Mutating a minibinder against ribosomal protein bL9

The target was bacterial large ribosomal subunit protein bL9: MKIILTADVDAVGNAGDVVEVKDGYARNFLLPRSVALIANKRNMAVYEKDRRQREAQHARETRDAESQAEALKEVSCNVAVRAGEEDRIFGSVTAQQIAVALSDLGFDIDRRDIELEEPIRALGVYDVPIRLYAGVKVSVKVWVVRE

The starting design was a 68-residue minibinder: PVVEYTMEELERMMREVEELMRAYARRPKGGKKGKERASPQIVKAQFRFLQRMMERQRRRQRRRRRRQ

Backbone model:
């Protein structure tokens, strides 16, 4: 039976490959798991259309992430805090607080994607790396200033 | 600890803050605060912070010259 793989399957092939397999293996394992299609003209056309749609969606999401990164380069994230002597703050500034400040600026960023190695404990200006979709990265300027 | 900035970086940041202060002076009553724009209170705090850092950097430069 000829089948089109729709996913990578060890020892069989990669997504998009047309391969011949034993009928029982296709009917009882590959086809029910939705990792393959019967290799006919209709299914090959459907697979190629779906592949193009997924590639187009990924390209769109990558472009959107790159646009977001460019917008983030131009903004300053401000966190006003109470501070004591020698620029030491009472408490700390966390990735969560930076995420909230970015949300107020219109950027929905998960705190886990804010690469802050440790909480900020002093007034200052910090370059904080942020991970975006598709491996796009940007540093955001964070101002920790006295309230 | 505290991130150290060069005098060049501090001067660049001060120019940006001063431009924001001038923009507020030109349109002091016309604007609701936008979420993409720092409030006047925040801009003043940035200005004061940068003044302190520039003075600190100037003192460090004077100390180095005396040692030379």
């Amino acid at each position: 039976m000829k089948i089109i793989l729709t996913a990578d399957v060890d020892a069989v092939g990669n997504a998009g490959d047309v391969v011949e397999v034993k009928d029982g293996y296709a009917r009882n394992f590959l086809l029910p798991r939705s990792v393959a299609l019967i290799a006919n003209k209709r299914n090959m056309a459907v697979y190629e259309k779906d592949r193009r749609q997924r590639e187009a969606q990924h390209a769109r999401e990558t472009r959107d992430a790159e646009s977001q990164a460019e917008a983030l380069k131009e903004v300053s994230c401000n966190v006003a805090v109470r501070a004591g002597e020698e620029d030491r703050i009472f408490g700390s500034v966390t990735a969560q607080q930076i995420a909230v400040a970015l949300s107020d600026l219109g950027f929905d960023i998960d705190r886990r994607d804010i690469e802050l190695e440790e909480p900020i404990r002093a007034l200052g200006v910090y370059d904080v790396p942020i991970r975006l979709y598709a491996g796009v990265k940007v540093s955001v300027k964070v101002w920790v200033v006295r309230e | 600890p505290v991130v150290e900035y060069t005098m060049e970086e501090l001067e660049r940041m001060m120019r940006e803050v001063e431009e924001l202060m001038r923009a507020y002076a030109r349109r002091p009553k016309g604007g609701k605060k936008g979420k993409e724009r720092a409030s006047p209170q925040i801009v003043k705090a940035q200005f004061r912070f940068l003044q302190r850092m520039m003075e600190r950097q100037r003192r460090r430069q004077r100390r180095r010259r005396r040692r030379q």

The site lay mainly on the target's strands, around V125, W143 and V145, with N78, K141 and the loop residue D87 at its margins. The binder approached it with an N-terminal loop and two helices. All structures and binding outcomes here are computational estimates, and none was measured. Each mutant was built from the best design so far, the incumbent, and compared with it.

1. With K to G at position 35 and A to E at position 38, the binder was predicted to underperform the incumbent. In the loop between the helices, K35 had rested against target D104, while A38 grazed target N78. The mutant could not be placed reliably on the target. Glycine may have loosened the loop, or glutamate may have suited its surroundings poorly, but the effects could not be separated.

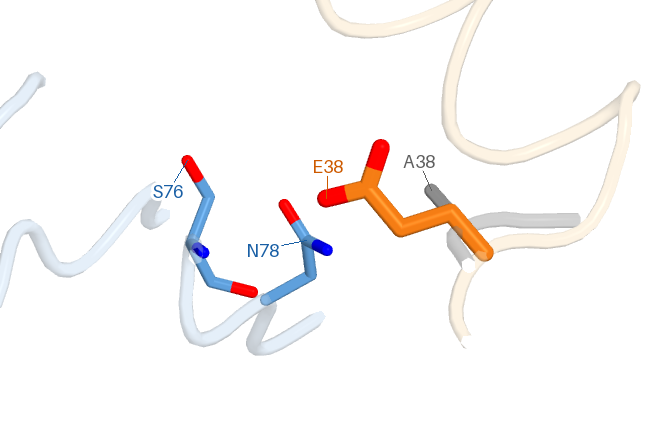
A to E at position 38 near target S76 and N78, laid onto the earlier pose, with the old side chain gray, the new one orange and target residues blue. Dashes in these pictures mark polar contacts in a single prediction; some don't hold up in repeat predictions, and the text doesn't count them.

2. F to Y at position 49 left predicted affinity about where it was. On the second helix, F49 had packed against target L123 and G124. Tyrosine kept those contacts and also reached target V125. There seemed to be room for the hydroxyl but little reward for it, and F49 stayed.

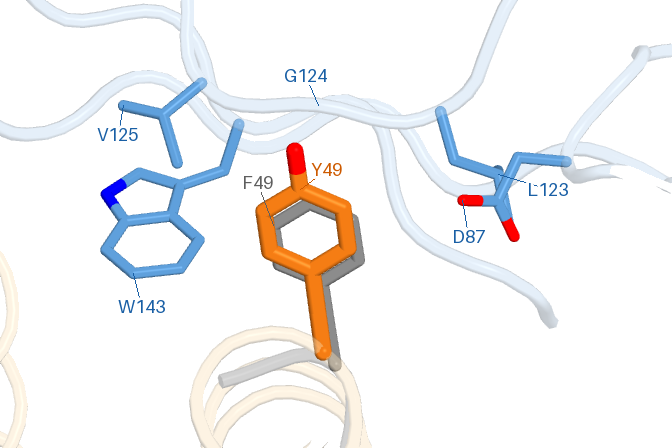
F to Y at position 49, with target D87, L123, G124, V125 and W143.

3. The mutant combining M to K at position 13, A to L at position 45, Q to L at position 46 and R to M at position 52 was expected to bind worse. On the first helix, M13 had lain against target V125 and W143. On the second, A45 had touched target V145, Q46 had hydrogen-bonded to target N78 while leaning on W143, and R52 had formed a salt bridge with target D87. No dependable pose emerged. Putting a charge on a hydrophobic patch, crowding a small position and removing polar partners were all plausible causes.

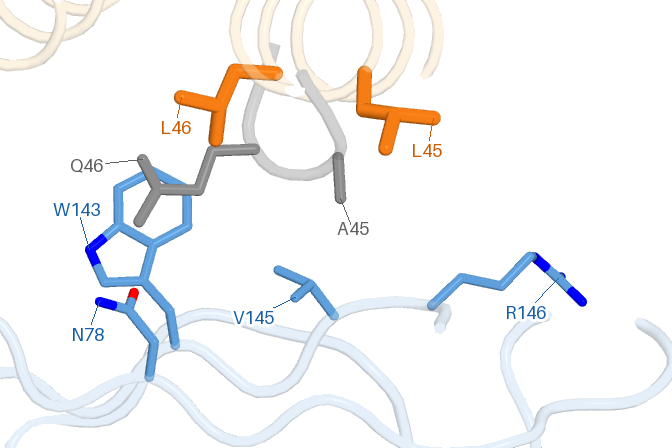
Q to L at position 46 and A to L at position 45, laid onto the earlier pose, with target N78, W143, V145 and R146.

4. After I to V at position 42, the binder showed a loss in computed affinity. I42, early in the second helix, had packed on target N78, and the mutant's placement was uncertain. Valine is shorter by a single carbon, so the loss suggested that this contact depended on a close fit.

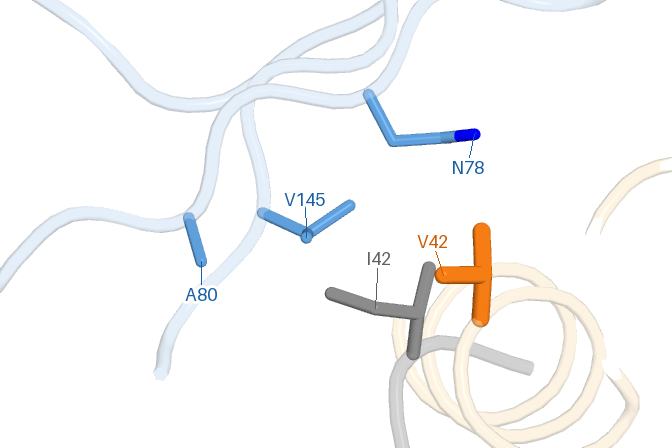
I to V at position 42, with target N78, A80 and V145.

5. The mutant with A to P at position 38 was predicted to bind more tightly than the incumbent. Proline only brushed target N78, as alanine had, so contacts did not explain the gain. Its ring restricts the backbone and may have steadied the loop leading into the second helix. P38 was carried forward.

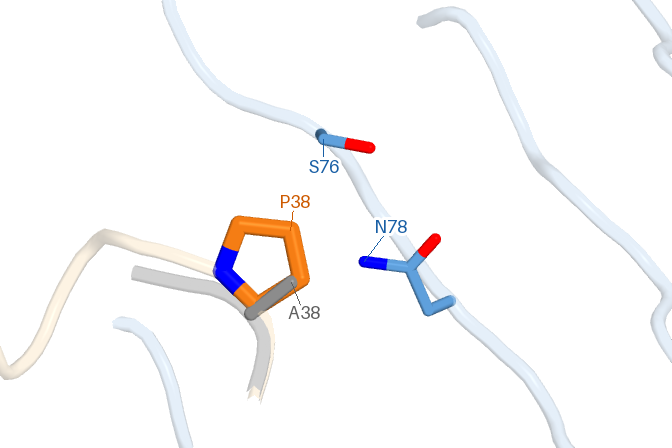
A to P at position 38, with target S76 and N78.

6. With A to E at position 25, the binder appeared in the model to fall behind the incumbent. Neither residue made lasting contact with the target from this spot on the first helix. The interface offered no explanation, though an effect on the binder's own fold was possible. A25 remained.

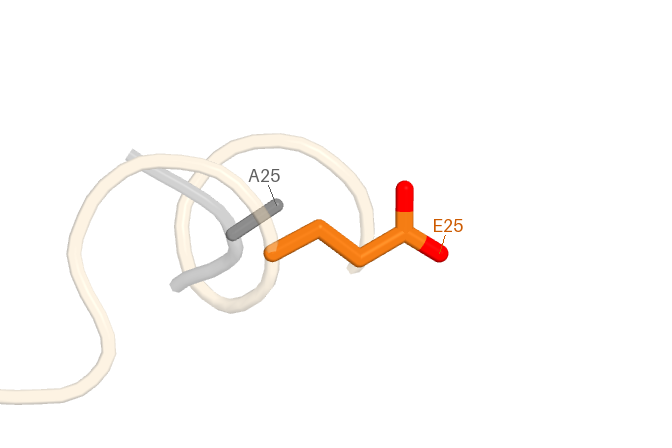
A to E at position 25, with no target residue close enough to draw.

7. E to R at position 16 and I to M at position 42 together weakened predicted affinity sharply. In the starting design, E16 on the first helix had formed a salt bridge with target K141, and I42 had packed on target N78. The mutant found no convincing pose. Arginine would have faced a like charge, and flexible methionine may have fitted less snugly than branched isoleucine. Either could have contributed.

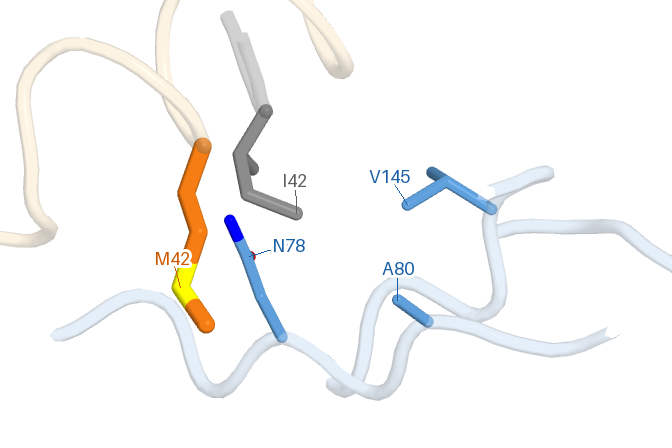
I to M at position 42, with target N78, A80 and V145.

8. The V to Q mutant at position 3 was computed to bind better. Although V3 had touched target Y126 in the starting design, it made no consistent contact in the incumbent. Glutamine packed against that tyrosine, perhaps because its longer side chain reached the ring more easily from the N-terminal loop. Q3 joined the incumbent.

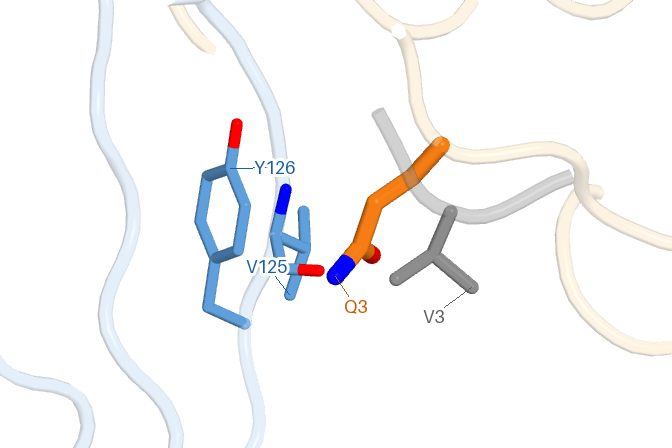
V to Q at position 3, with target V125 and Y126.

9. After Y to D at position 5, F to H at position 49, L to M at position 50 and R to K at position 52, the binder showed a large loss in predicted affinity. Y5 had hydrogen-bonded to the backbone of target V125. F49 had covered target L123 and G124, L50 had packed on target W143, and R52 had paired with target D87 while lying near the like charge of target R146. The mutant's position was unresolved. More polar residues at positions 5 and 49 probably suited this hydrophobic surface poorly, although no mutation could be blamed individually.

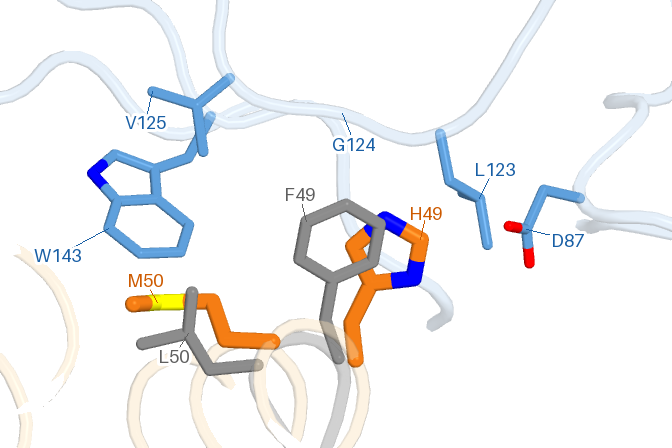
F to H at position 49 and L to M at position 50, laid onto the earlier pose, with target D87, L123, G124, V125 and W143.

10. The mutant with M to F at position 13 and Q to K at position 46 was modelled as binding more tightly than the incumbent. F13 kept methionine's contacts with target V125 and W143 and added target K141, plausibly because a broad ring covered more of the strand surface. K46, like glutamine, hydrogen-bonded to target N78 and packed on W143. Elsewhere, binder V17 lost touch with W143, and binder R56 lost a salt bridge with target D87. Both mutations were kept, with their separate contributions unknown.

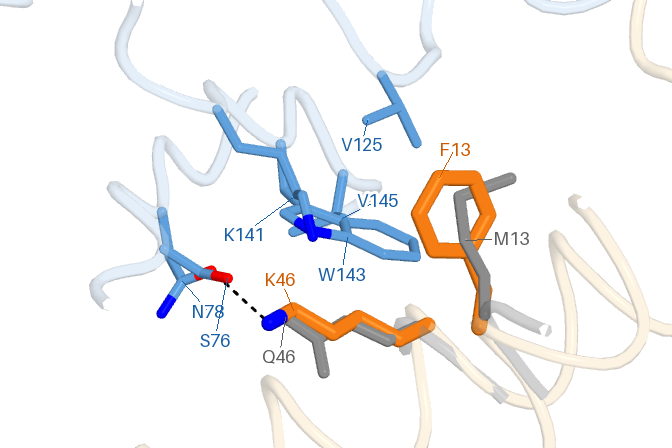
Q to K at position 46 and M to F at position 13, with target S76, N78, V125, K141, W143 and V145.

11. With K to E at position 46, the binder was predicted to fall far short of the incumbent. It adopted a different pose, in which E46 left target N78 and W143, hydrogen-bonded to target N40 and N43, and formed a salt bridge with target R42. Glutamine and lysine side chains can donate hydrogen bonds, whereas charged glutamate only accepts them, so the original site may have needed a donor here. New polar contacts were no guarantee of a better design, and K46 stayed.

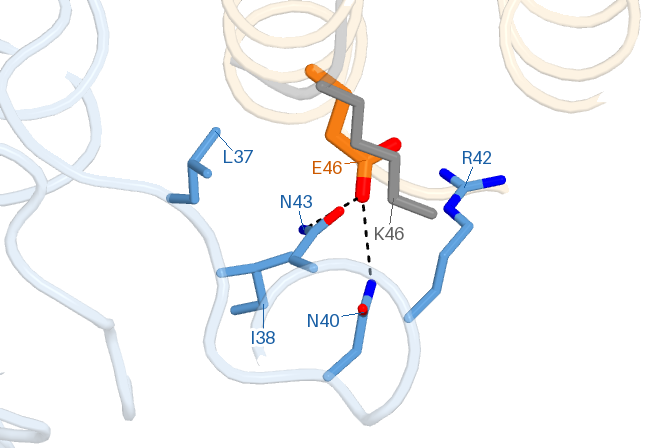
K to E at position 46, with the old binder laid onto the new pose and target L37, I38, N40, R42 and N43.

12. P to S at position 1, V to P at position 2, Y to W at position 5 and F to L at position 49 together improved predicted affinity. S1 gave up proline's faint contact with target R88, while P2 skimmed target A122 and Y126, which valine had not. W5 preserved the hydrogen bond to the backbone of target V125 and spread across target V125, Y126, D127 and K141. L49 packed on target L123 and G124 as phenylalanine had. Binder Q3 also gained a hydrogen bond to the backbone of D127, and binder M53 met V125, although binder R52 came near the like charge of target R146. The larger tryptophan ring was a plausible contributor, but it was not tested alone. All four mutations were carried forward.

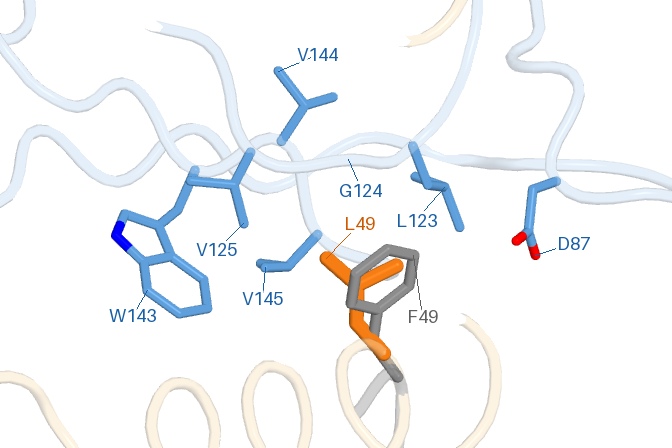
F to L at position 49, with target D87, L123, G124, V125, W143, V144 and V145.

13. The mutant with W to Y at position 5 and M to F at position 14 was expected to bind worse. Tyrosine retained only the packing on target V125, losing the wider coverage and the backbone hydrogen bond, which it had managed in earlier designs. Position 14, on the first helix, stayed clear of the target with either residue. This pointed to the value of tryptophan, though an indirect effect of F14 could not be excluded.

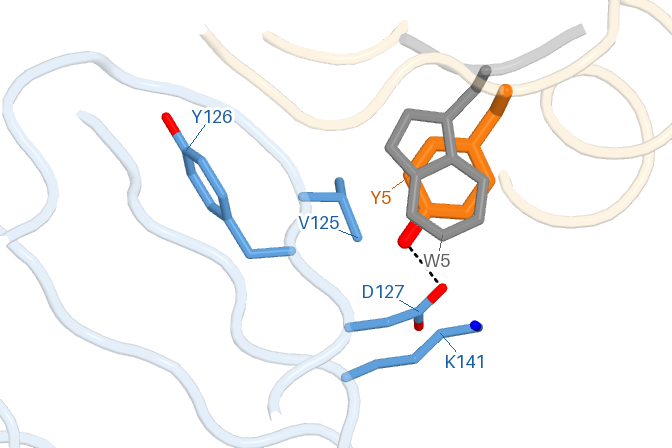
W to Y at position 5, with target V125, Y126, D127 and K141.

14. After Q to R at position 41, computed affinity was on a par with the incumbent's. Although next to I42 on the second helix, neither side chain engaged the target steadily. The added charge apparently found no partner, and Q41 was retained.

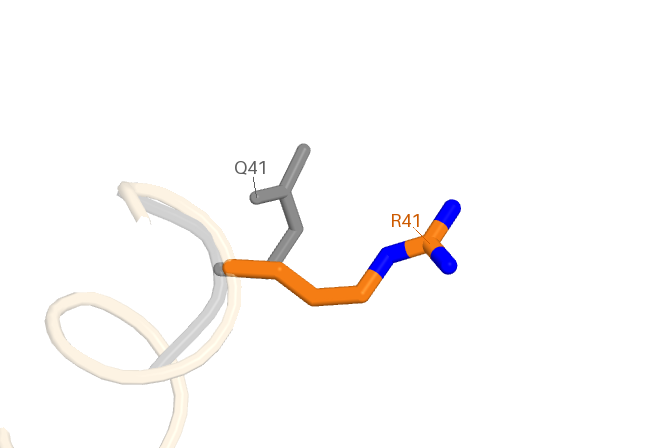
Q to R at position 41, with no target residue close enough to draw.

15. The mutant with P to I at position 40 was predicted to bind about as tightly as the incumbent. This position, near the start of the second helix, had no persistent target contact before or after. Its proline seemed dispensable, but isoleucine offered no advantage and was not adopted.

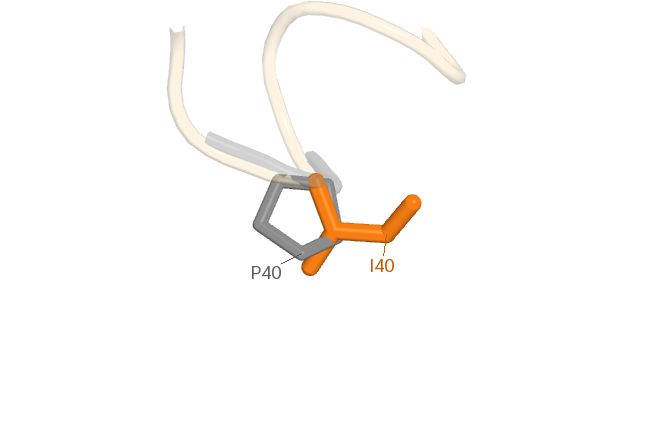
P to I at position 40, with no target residue close enough to draw.

16. With R to S at position 52, the binder appeared in the model to match the incumbent. Serine replaced the salt bridge to target D87 with a hydrogen bond and removed the positive charge near target R146. Weaker attraction and relieved repulsion may have roughly cancelled. R52 stayed.

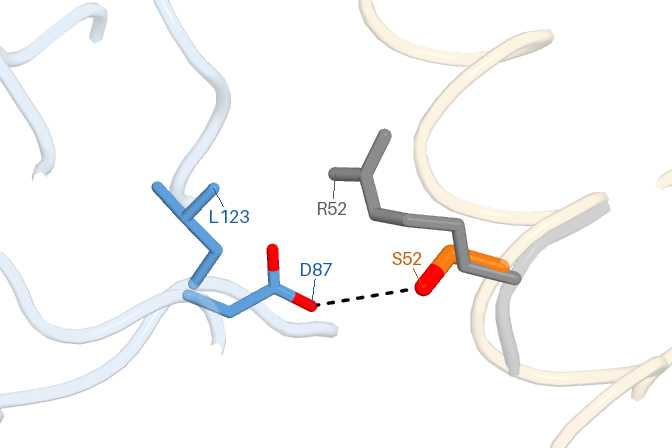
R to S at position 52, with target D87 and L123.

17. M to L at position 21 left predicted affinity essentially unchanged. Both hydrophobic residues sat on the first helix without a regular target partner, so the exchange probably mattered little to the interface. The incumbent kept M21.

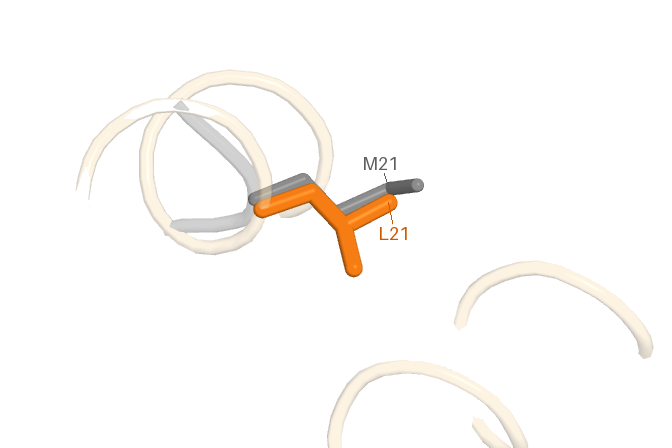
M to L at position 21, with no target residue close enough to draw.

18. The mutant combining F to M at position 13, A to L at position 45, L to Y at position 49 and L to F at position 50 was computed to bind far worse. F13 had covered target V125, K141 and W143, while A45 met target V145, L49 met target L123 and G124, and L50 met W143. No trustworthy pose was obtained. M13 and Y49 had each been accommodated earlier, so suspicion fell on the added bulk at positions 45 and 50, or on the combination.

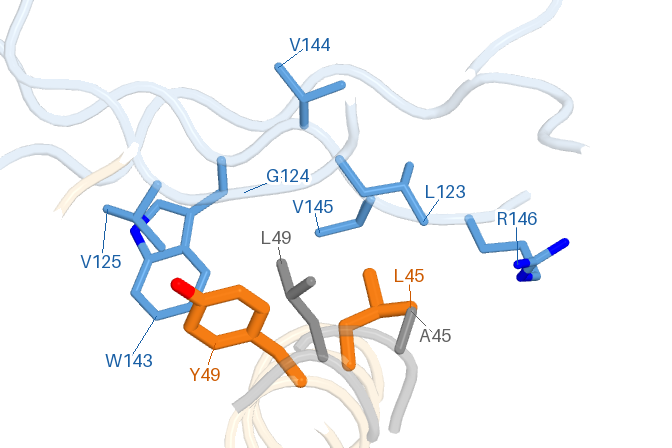
L to Y at position 49 and A to L at position 45, with target L123, G124, V125, W143, V144, V145 and R146.

The best design overall was mutant 12, with a confidently modelled interface and far better predicted binding than the start: SPQEWTMEELERFMREVEELMRAYARRPKGGKKGKERPSPQIVKAKFRLLQRMMERQRRRQRRRRRRQ

It carried S1, P2, Q3, W5, F13, P38, K46 and L49. In its final model, binder R56 again formed a salt bridge with target D87.

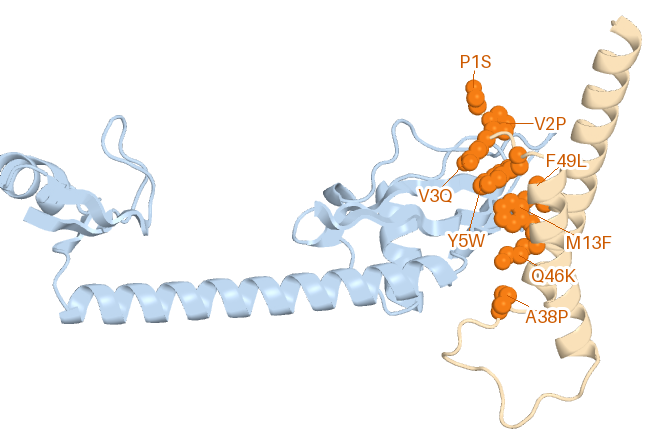
The whole final complex, with the target pale blue, the binder pale orange and side chains that differ from the start as orange spheres.

The predictions favored a binder that covered the hydrophobic surface around target V125 and W143. Tryptophan at binder position 5 and phenylalanine at 13 supplied broad rings, though both arrived alongside other mutations. L49, L50 and M53 completed the packing, with small A45 against target V145. Beside target N78, the predictions preferred isoleucine at position 42 and a long hydrogen-bond donor, lysine or glutamine, at 46. They also favored glutamine at position 3 against target Y126 and proline at 38 in the connecting loop. Position 52 could meet target D87 with either arginine or serine, and the substitutions at 21, 40 and 41 made little difference.

The clearest things to avoid, by these predictions, were glutamate at position 46, valine at 42 and, for reasons the contacts did not reveal, glutamate at 25. Charged residues at positions 5 and 13, arginine at 16 and extra bulk at 45 and 50 also looked unfavorable, but were seen only in mutants with several changes.